Scientist: A phenylalanine sits between two aspartates in a loop of our target, a TerB family tellurite resistance protein from Flavobacteriia.

The target sequence is MKDYKTNWTKDEFKAYLLIYCANADFDESKEEKTFIKSHTTIENFDDIQREFDEDSDFTSIQKIQWSLNNHGYTESETEVLLQDIKDLFVSDHHYTLLERNIYTVLKRLFKS

The 90-residue minibinder starts as SLIELLEKAHEKAVKILLPEDPRIETYAELFFNLFLEDVLEQEGLEEIEFAFRYKASNGNKFLVYIEASEDGSFLEDDENGGYAVRIEER

Structure prediction before any mutation:
Amino acid sequence: MKDYKTNWTKDEFKAYLLIYCANADFDESKEEKTFIKSHTTIENFDDIQREFDEDSDFTSIQKIQWSLNNHGYTESETEVLLQDIKDLFVSDHHYTLLERNIYTVLKRLFKS
Amino acid sequence: SLIELLEKAHEKAVKILLPEDPRIETYAELFFNLFLEDVLEQEGLEEIEFAFRYKASNGNKFLVYIEASEDGSFLEDDENGGYAVRIEER
């Protein structure tokens, strides 16, 4: 059985999730990285970034889904996450097709 | 569930994808089928273009563009079922 289990805290999960979103076109901007660091309170940001860099997209989605279930996010908590994702996407003053589509996909994933 | 569908789609795709490998298009079609019906239903669109990143297990990176139309005119060439896939290597 595949193991997509993580040992993340909620803040580490949020960092991973925002990193996944910021890399929608494989180019994370300086503004997006600053946003992520200011919206999470972790000391191991570089470790989370490295884990993301090594993961395939299929693995990333599975880890995100497992972590949502493991942490027991409520509907209101997932709406806060979705708002943070949208704020991330507009942080560099443009909201691309890739970003709009990944937002739509994640919104669907959070409700499943 | 959506995760189960993603797992099935991934298991059908080769774990190592090359930019010129015709199986990349097959994987993109499976991924599209898992998401497009929901996106089109949710947005109520006759025609949509969407895109996503795809990082394969071997580290190869692609931007995958999917165009869909209700009438299927754009996708006359066979088994595509109302969508077309364009892939950009990164």

What evidence do we have?

Colleague: Every structure and outcome here comes from a prediction model, with no measurement of binding. The starting binder has no reliable placement on the target.

Scientist: Then the replacement E11Q, in the binder's first helix, has no known contacts to lose. What happens?

Colleague: Predicted binding is unchanged. Removing the charge leaves the placement uncertain.

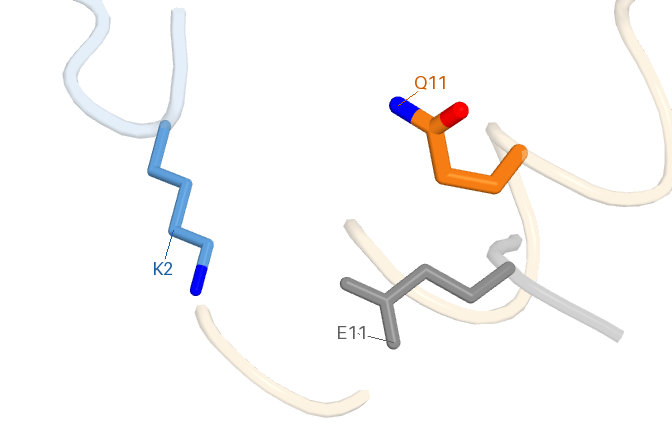
E11Q near target K2, with the old side chain gray, the new one orange and target residues blue. Each close-up shows one of several predicted models, with close polar atoms joined by dashes; the text counts only contacts that most of the models share.

Scientist: And L6I, in the same helix?

Colleague: The calculation is indifferent. Branching the side chain differently settles nothing about where the binder sits.

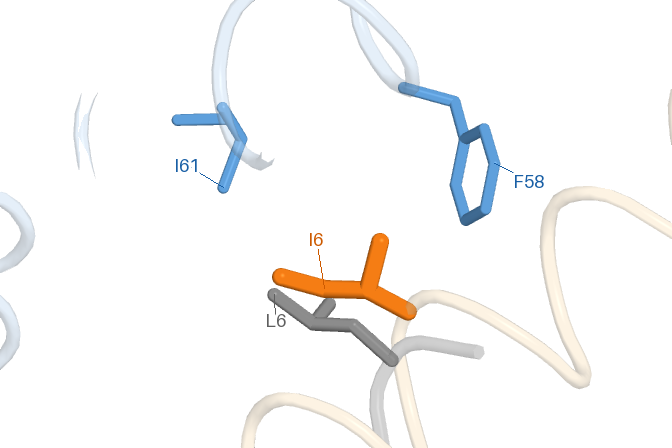
L6I with target F58 and I61.

Scientist: What about R53M/K61F, on the first and second strands, neither with an established partner?

Colleague: The pair is disfavored by the calculation. Two positive charges give way to hydrophobic groups, but with the binder still unplaced, contacts offer no explanation.

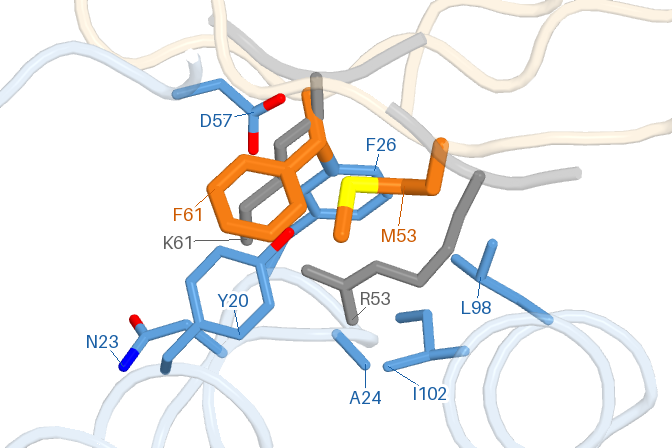
R53M/K61F, the old binder overlaid on the new pose, with target residues including F26, D57 and L98.

Scientist: Does reversing a first-helix charge with E7K matter?

Colleague: Predicted affinity holds level, and no dependable arrangement emerges.

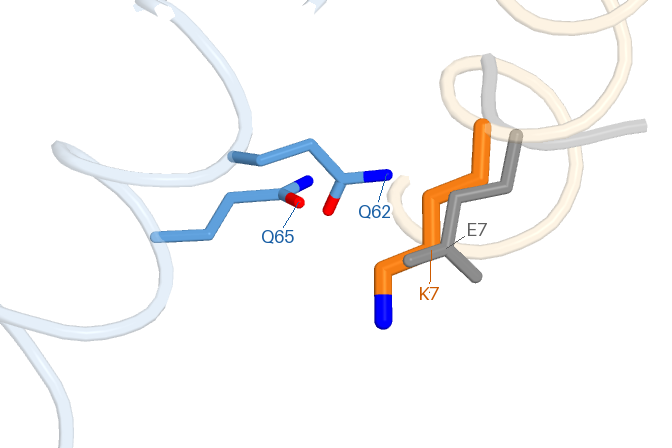
E7K, the old binder overlaid on the new pose, with target Q62 and Q65.

Scientist: Q42E adds a charge to a loop with no defined contacts. What follows?

Colleague: Predicted binding is about the same. E42 forms a salt bridge with target K111, apparently worth little, so the start remains the running best.

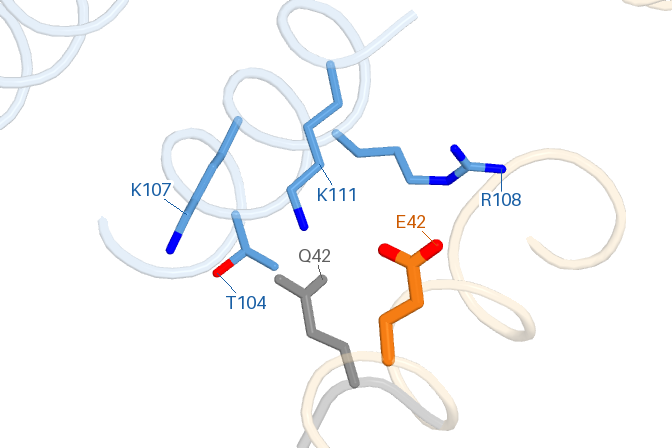
Q42E with target T104, K107, R108 and K111.

Scientist: How does F31L fare, in the second helix of the still unplaced binder?

Colleague: Predicted affinity rises, and this becomes the running best. The binder now has a defined position, though L31 makes no consistent contact with the target. The smaller side chain may help indirectly, through the binder's own packing.

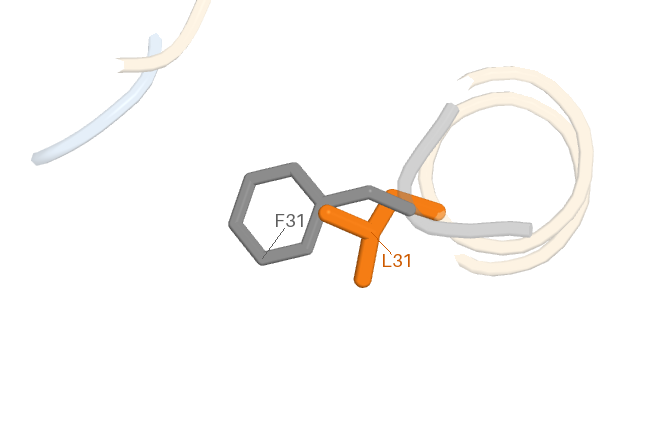
F31L, the old binder overlaid on the new pose, with no target residue close enough to draw.

Scientist: Further along that helix, L34 hydrogen-bonds through its backbone to target R108. What does L34Y do?

Colleague: The design is less likely to bind, by the model. Y34 keeps that bond and adds another to R108, while binder I3 meets target Q62 and binder L6 meets F58 and I61. These gains don't explain the decline.

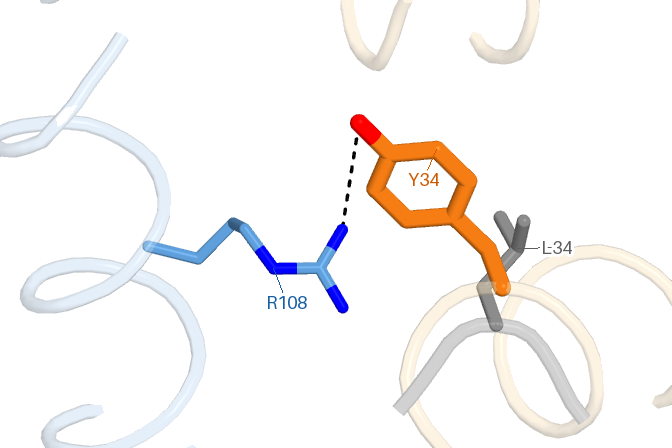
L34Y with target R108.

Scientist: And L34Y/Y54I? Besides that backbone bond, it involves Y54 on the first strand, which grazes target F26 and D57.

Colleague: Predicted binding is reduced. The binder shifts, Y34 has no lasting partner, and I54 only brushes F26. Binder D38 leaves target T104 and binder F50 leaves N101, while E43 and I48 take over those partners, perhaps fitting less well.

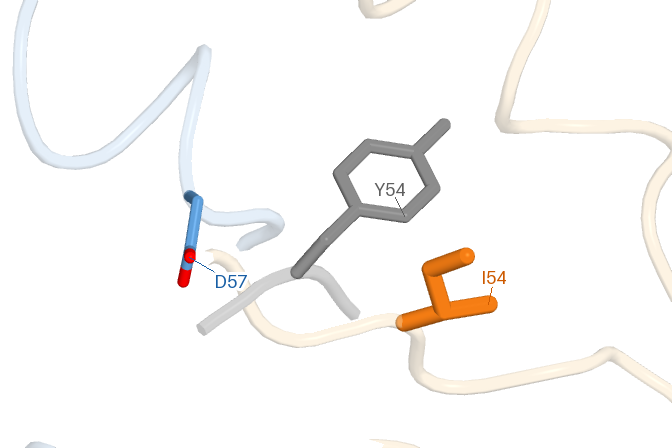
The Y54I part of the pair, with target D57.

Scientist: F35 in the second helix rests against target V105 and R108, and F50 in the first strand against N101. What comes of F35K/F50M?

Colleague: Predicted affinity falls, and the placement becomes uncertain. Lysine plausibly suits neither a valine nor a positive arginine, but losing the F50 ring could also contribute.

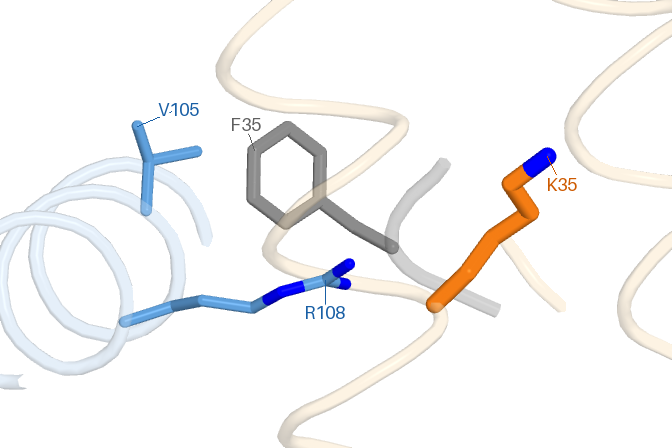
F35K, the variant overlaid on the earlier pose, with target V105 and R108.

Scientist: What about R53E/Y54K? R53 hydrogen-bonds to the backbone of target N23, lies against A24 and F26, and forms a salt bridge with D57. Y54 skims F26 and D57.

Colleague: The calculation strongly disfavors it, and no clear docking survives. Glutamate probably repels D57 where arginine attracts it, though the two replacements can't be separated.

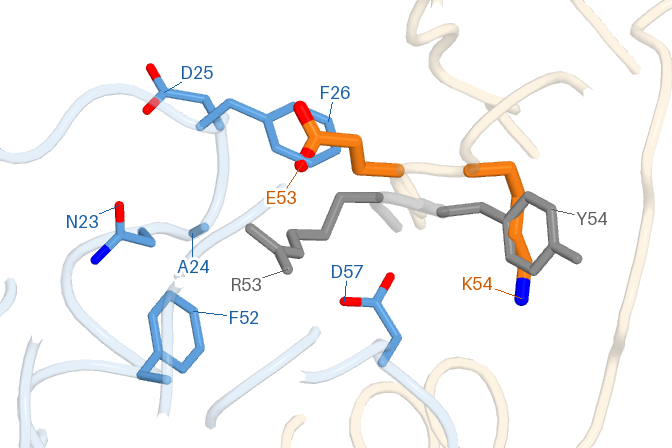
R53E/Y54K, the variant overlaid on the earlier pose, with target N23, A24, D25, F26, F52 and D57.

Scientist: And L34H/E49F? L34 has its backbone bond to R108, and first-strand E49 leans on target L97.

Colleague: Predicted affinity falls sharply, and the binder again lacks a reliable position. Phenylalanine beside leucine looks reasonable, so the old contacts don't identify the cause.

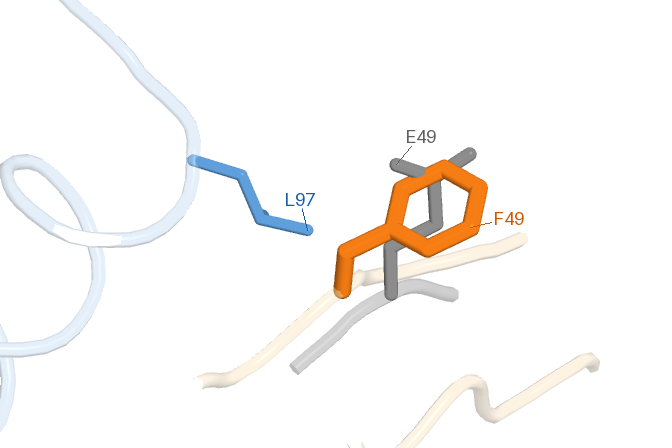
E49F, the variant overlaid on the earlier pose, with target L97.

Scientist: L34Y/S57P alters that same R108 partner and a loop serine with no regular target contact. How does this step go?

Colleague: Predicted binding is greatly improved, and both replacements join F31L in the running best. The binder moves, and Y34 lies against target V105, R108, L109 and S112. Binder R23 reaches F58, and Y27 reaches D57 and F58, while first-helix L2, I3 and H10 lose contacts. P57 has no consistent partner here. Since L34Y alone is disfavored, proline may stiffen the loop and support a placement that suits tyrosine, but S57P is never tried alone.

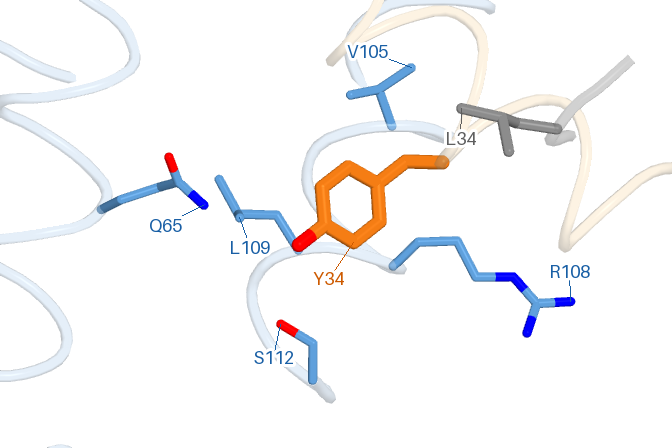
L34Y, the old binder overlaid on the new pose, with target Q65, V105, R108, L109 and S112.

Scientist: Second-helix R23 now touches target F58 and hydrogen-bonds to target Y4. What does R23H give?

Colleague: A design more likely to bind, by the model, and the new running best. H23 keeps the F58 contact without the Y4 bond. A compact ring may suit that phenylalanine better than a long, flexible, charged chain.

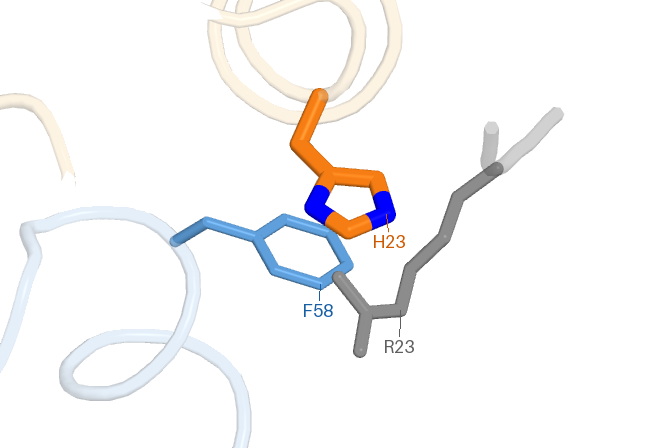
R23H, the old binder overlaid on the new pose, with target F58.

Scientist: L30, in the same helix, only brushes target I61, Q65 and L109. What about L30A?

Colleague: Predicted binding is greatly reduced. A30 has no stable contact, binder Y27 loses its hydrogen bond to target Y20, and Y54 leaves D57, although D38 gains a salt bridge with K107. Leucine probably fills space that keeps its neighbors aligned.

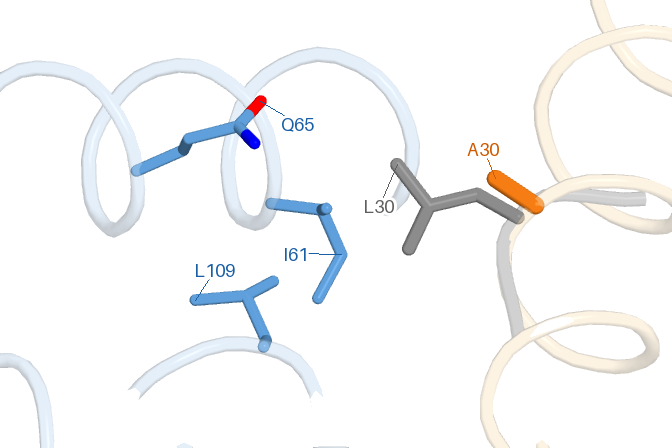
L30A with target I61, Q65 and L109.

Scientist: Y27 itself makes that Y20 bond and lies against D57, F58 and I61. How does Y27N do?

Colleague: Predicted affinity falls. N27 still touches F58 and I61 but loses Y20 and D57. Binder L31 loses the contact it has by now with V105, while Y54 gains a backbone bond to D57. Asparagine seems too short to do tyrosine's job.

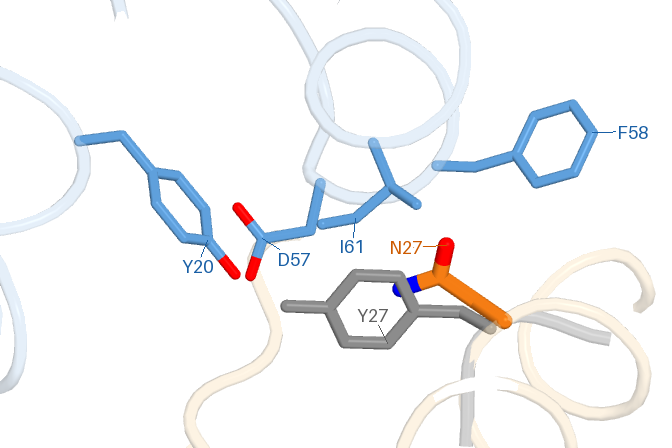
Y27N with target Y20, D57, F58 and I61.

Scientist: On the second strand, F62 just grazes target F26. And with F62I?

Colleague: The binder is far less likely to bind, by the model. I62 still grazes F26, but Y54 leaves D57, while L31 gains I61 and F35 gains T104. The local contact explains little, and the ring may support the binder's fold.

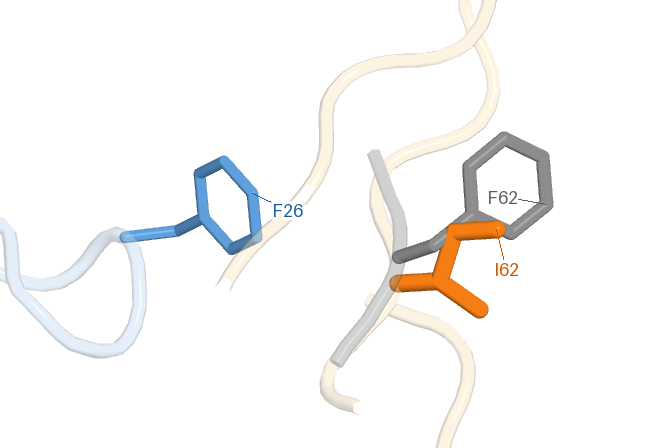
F62I with target F26.

Scientist: H23 sits against target F58. What does H23Y change?

Colleague: Predicted binding is essentially unchanged. Y23 also rests on F58, suggesting that either ring serves, and the running best keeps histidine.

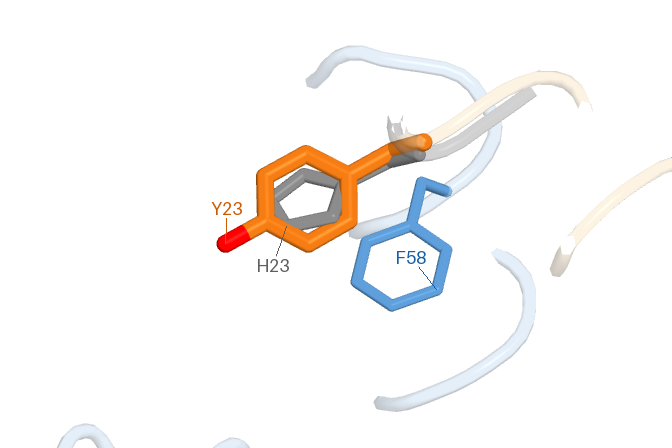
H23Y with target F58.

Scientist: Which design comes out best overall?

Colleague: The one carrying R23H/F31L/L34Y/S57P, with a confidently modelled interface and predicted binding far above the start.

Its sequence is SLIELLEKAHEKAVKILLPEDPHIETYAELLFNYFLEDVLEQEGLEEIEFAFRYKAPNGNKFLVYIEASEDGSFLEDDENGGYAVRIEER

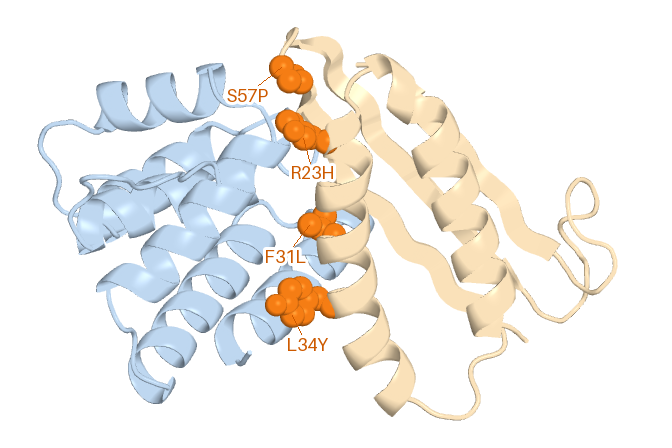
The whole final complex, with the target pale blue, the binder pale orange and side chains that differ from the start as orange spheres.

Scientist: So what does this target want from a binder?

Colleague: The predictions favor a helix and a sheet working together. Along the binder's second helix, they favor a ring at 23 against target F58, tyrosine at 27 reaching Y20, and leucines at 30 and 31. Tyrosine at 34 covers V105 and L109 and hydrogen-bonds to S112, but is favored only alongside proline at 57, which finally rests on target S56. Acidic D38 and E41 pair with target R108.

On the sheet, binder E49, F50 and A51 meet the patch formed by L97, L98 and N101. R53, K55, K61, L63 and R90 surround target F26, with R53 and K55 also bonding to D57 and nearby backbone. That acidic region appears to suit long, positive side chains, though none is tested singly.

The predictions argue against shrinking Y27, L30 or F62, even where contact looks light, and against the paired replacements that remove R53 or put lysine at 35. An added hydrogen bond or salt bridge need not improve predicted binding, so each replacement is best judged by how the whole binder sits.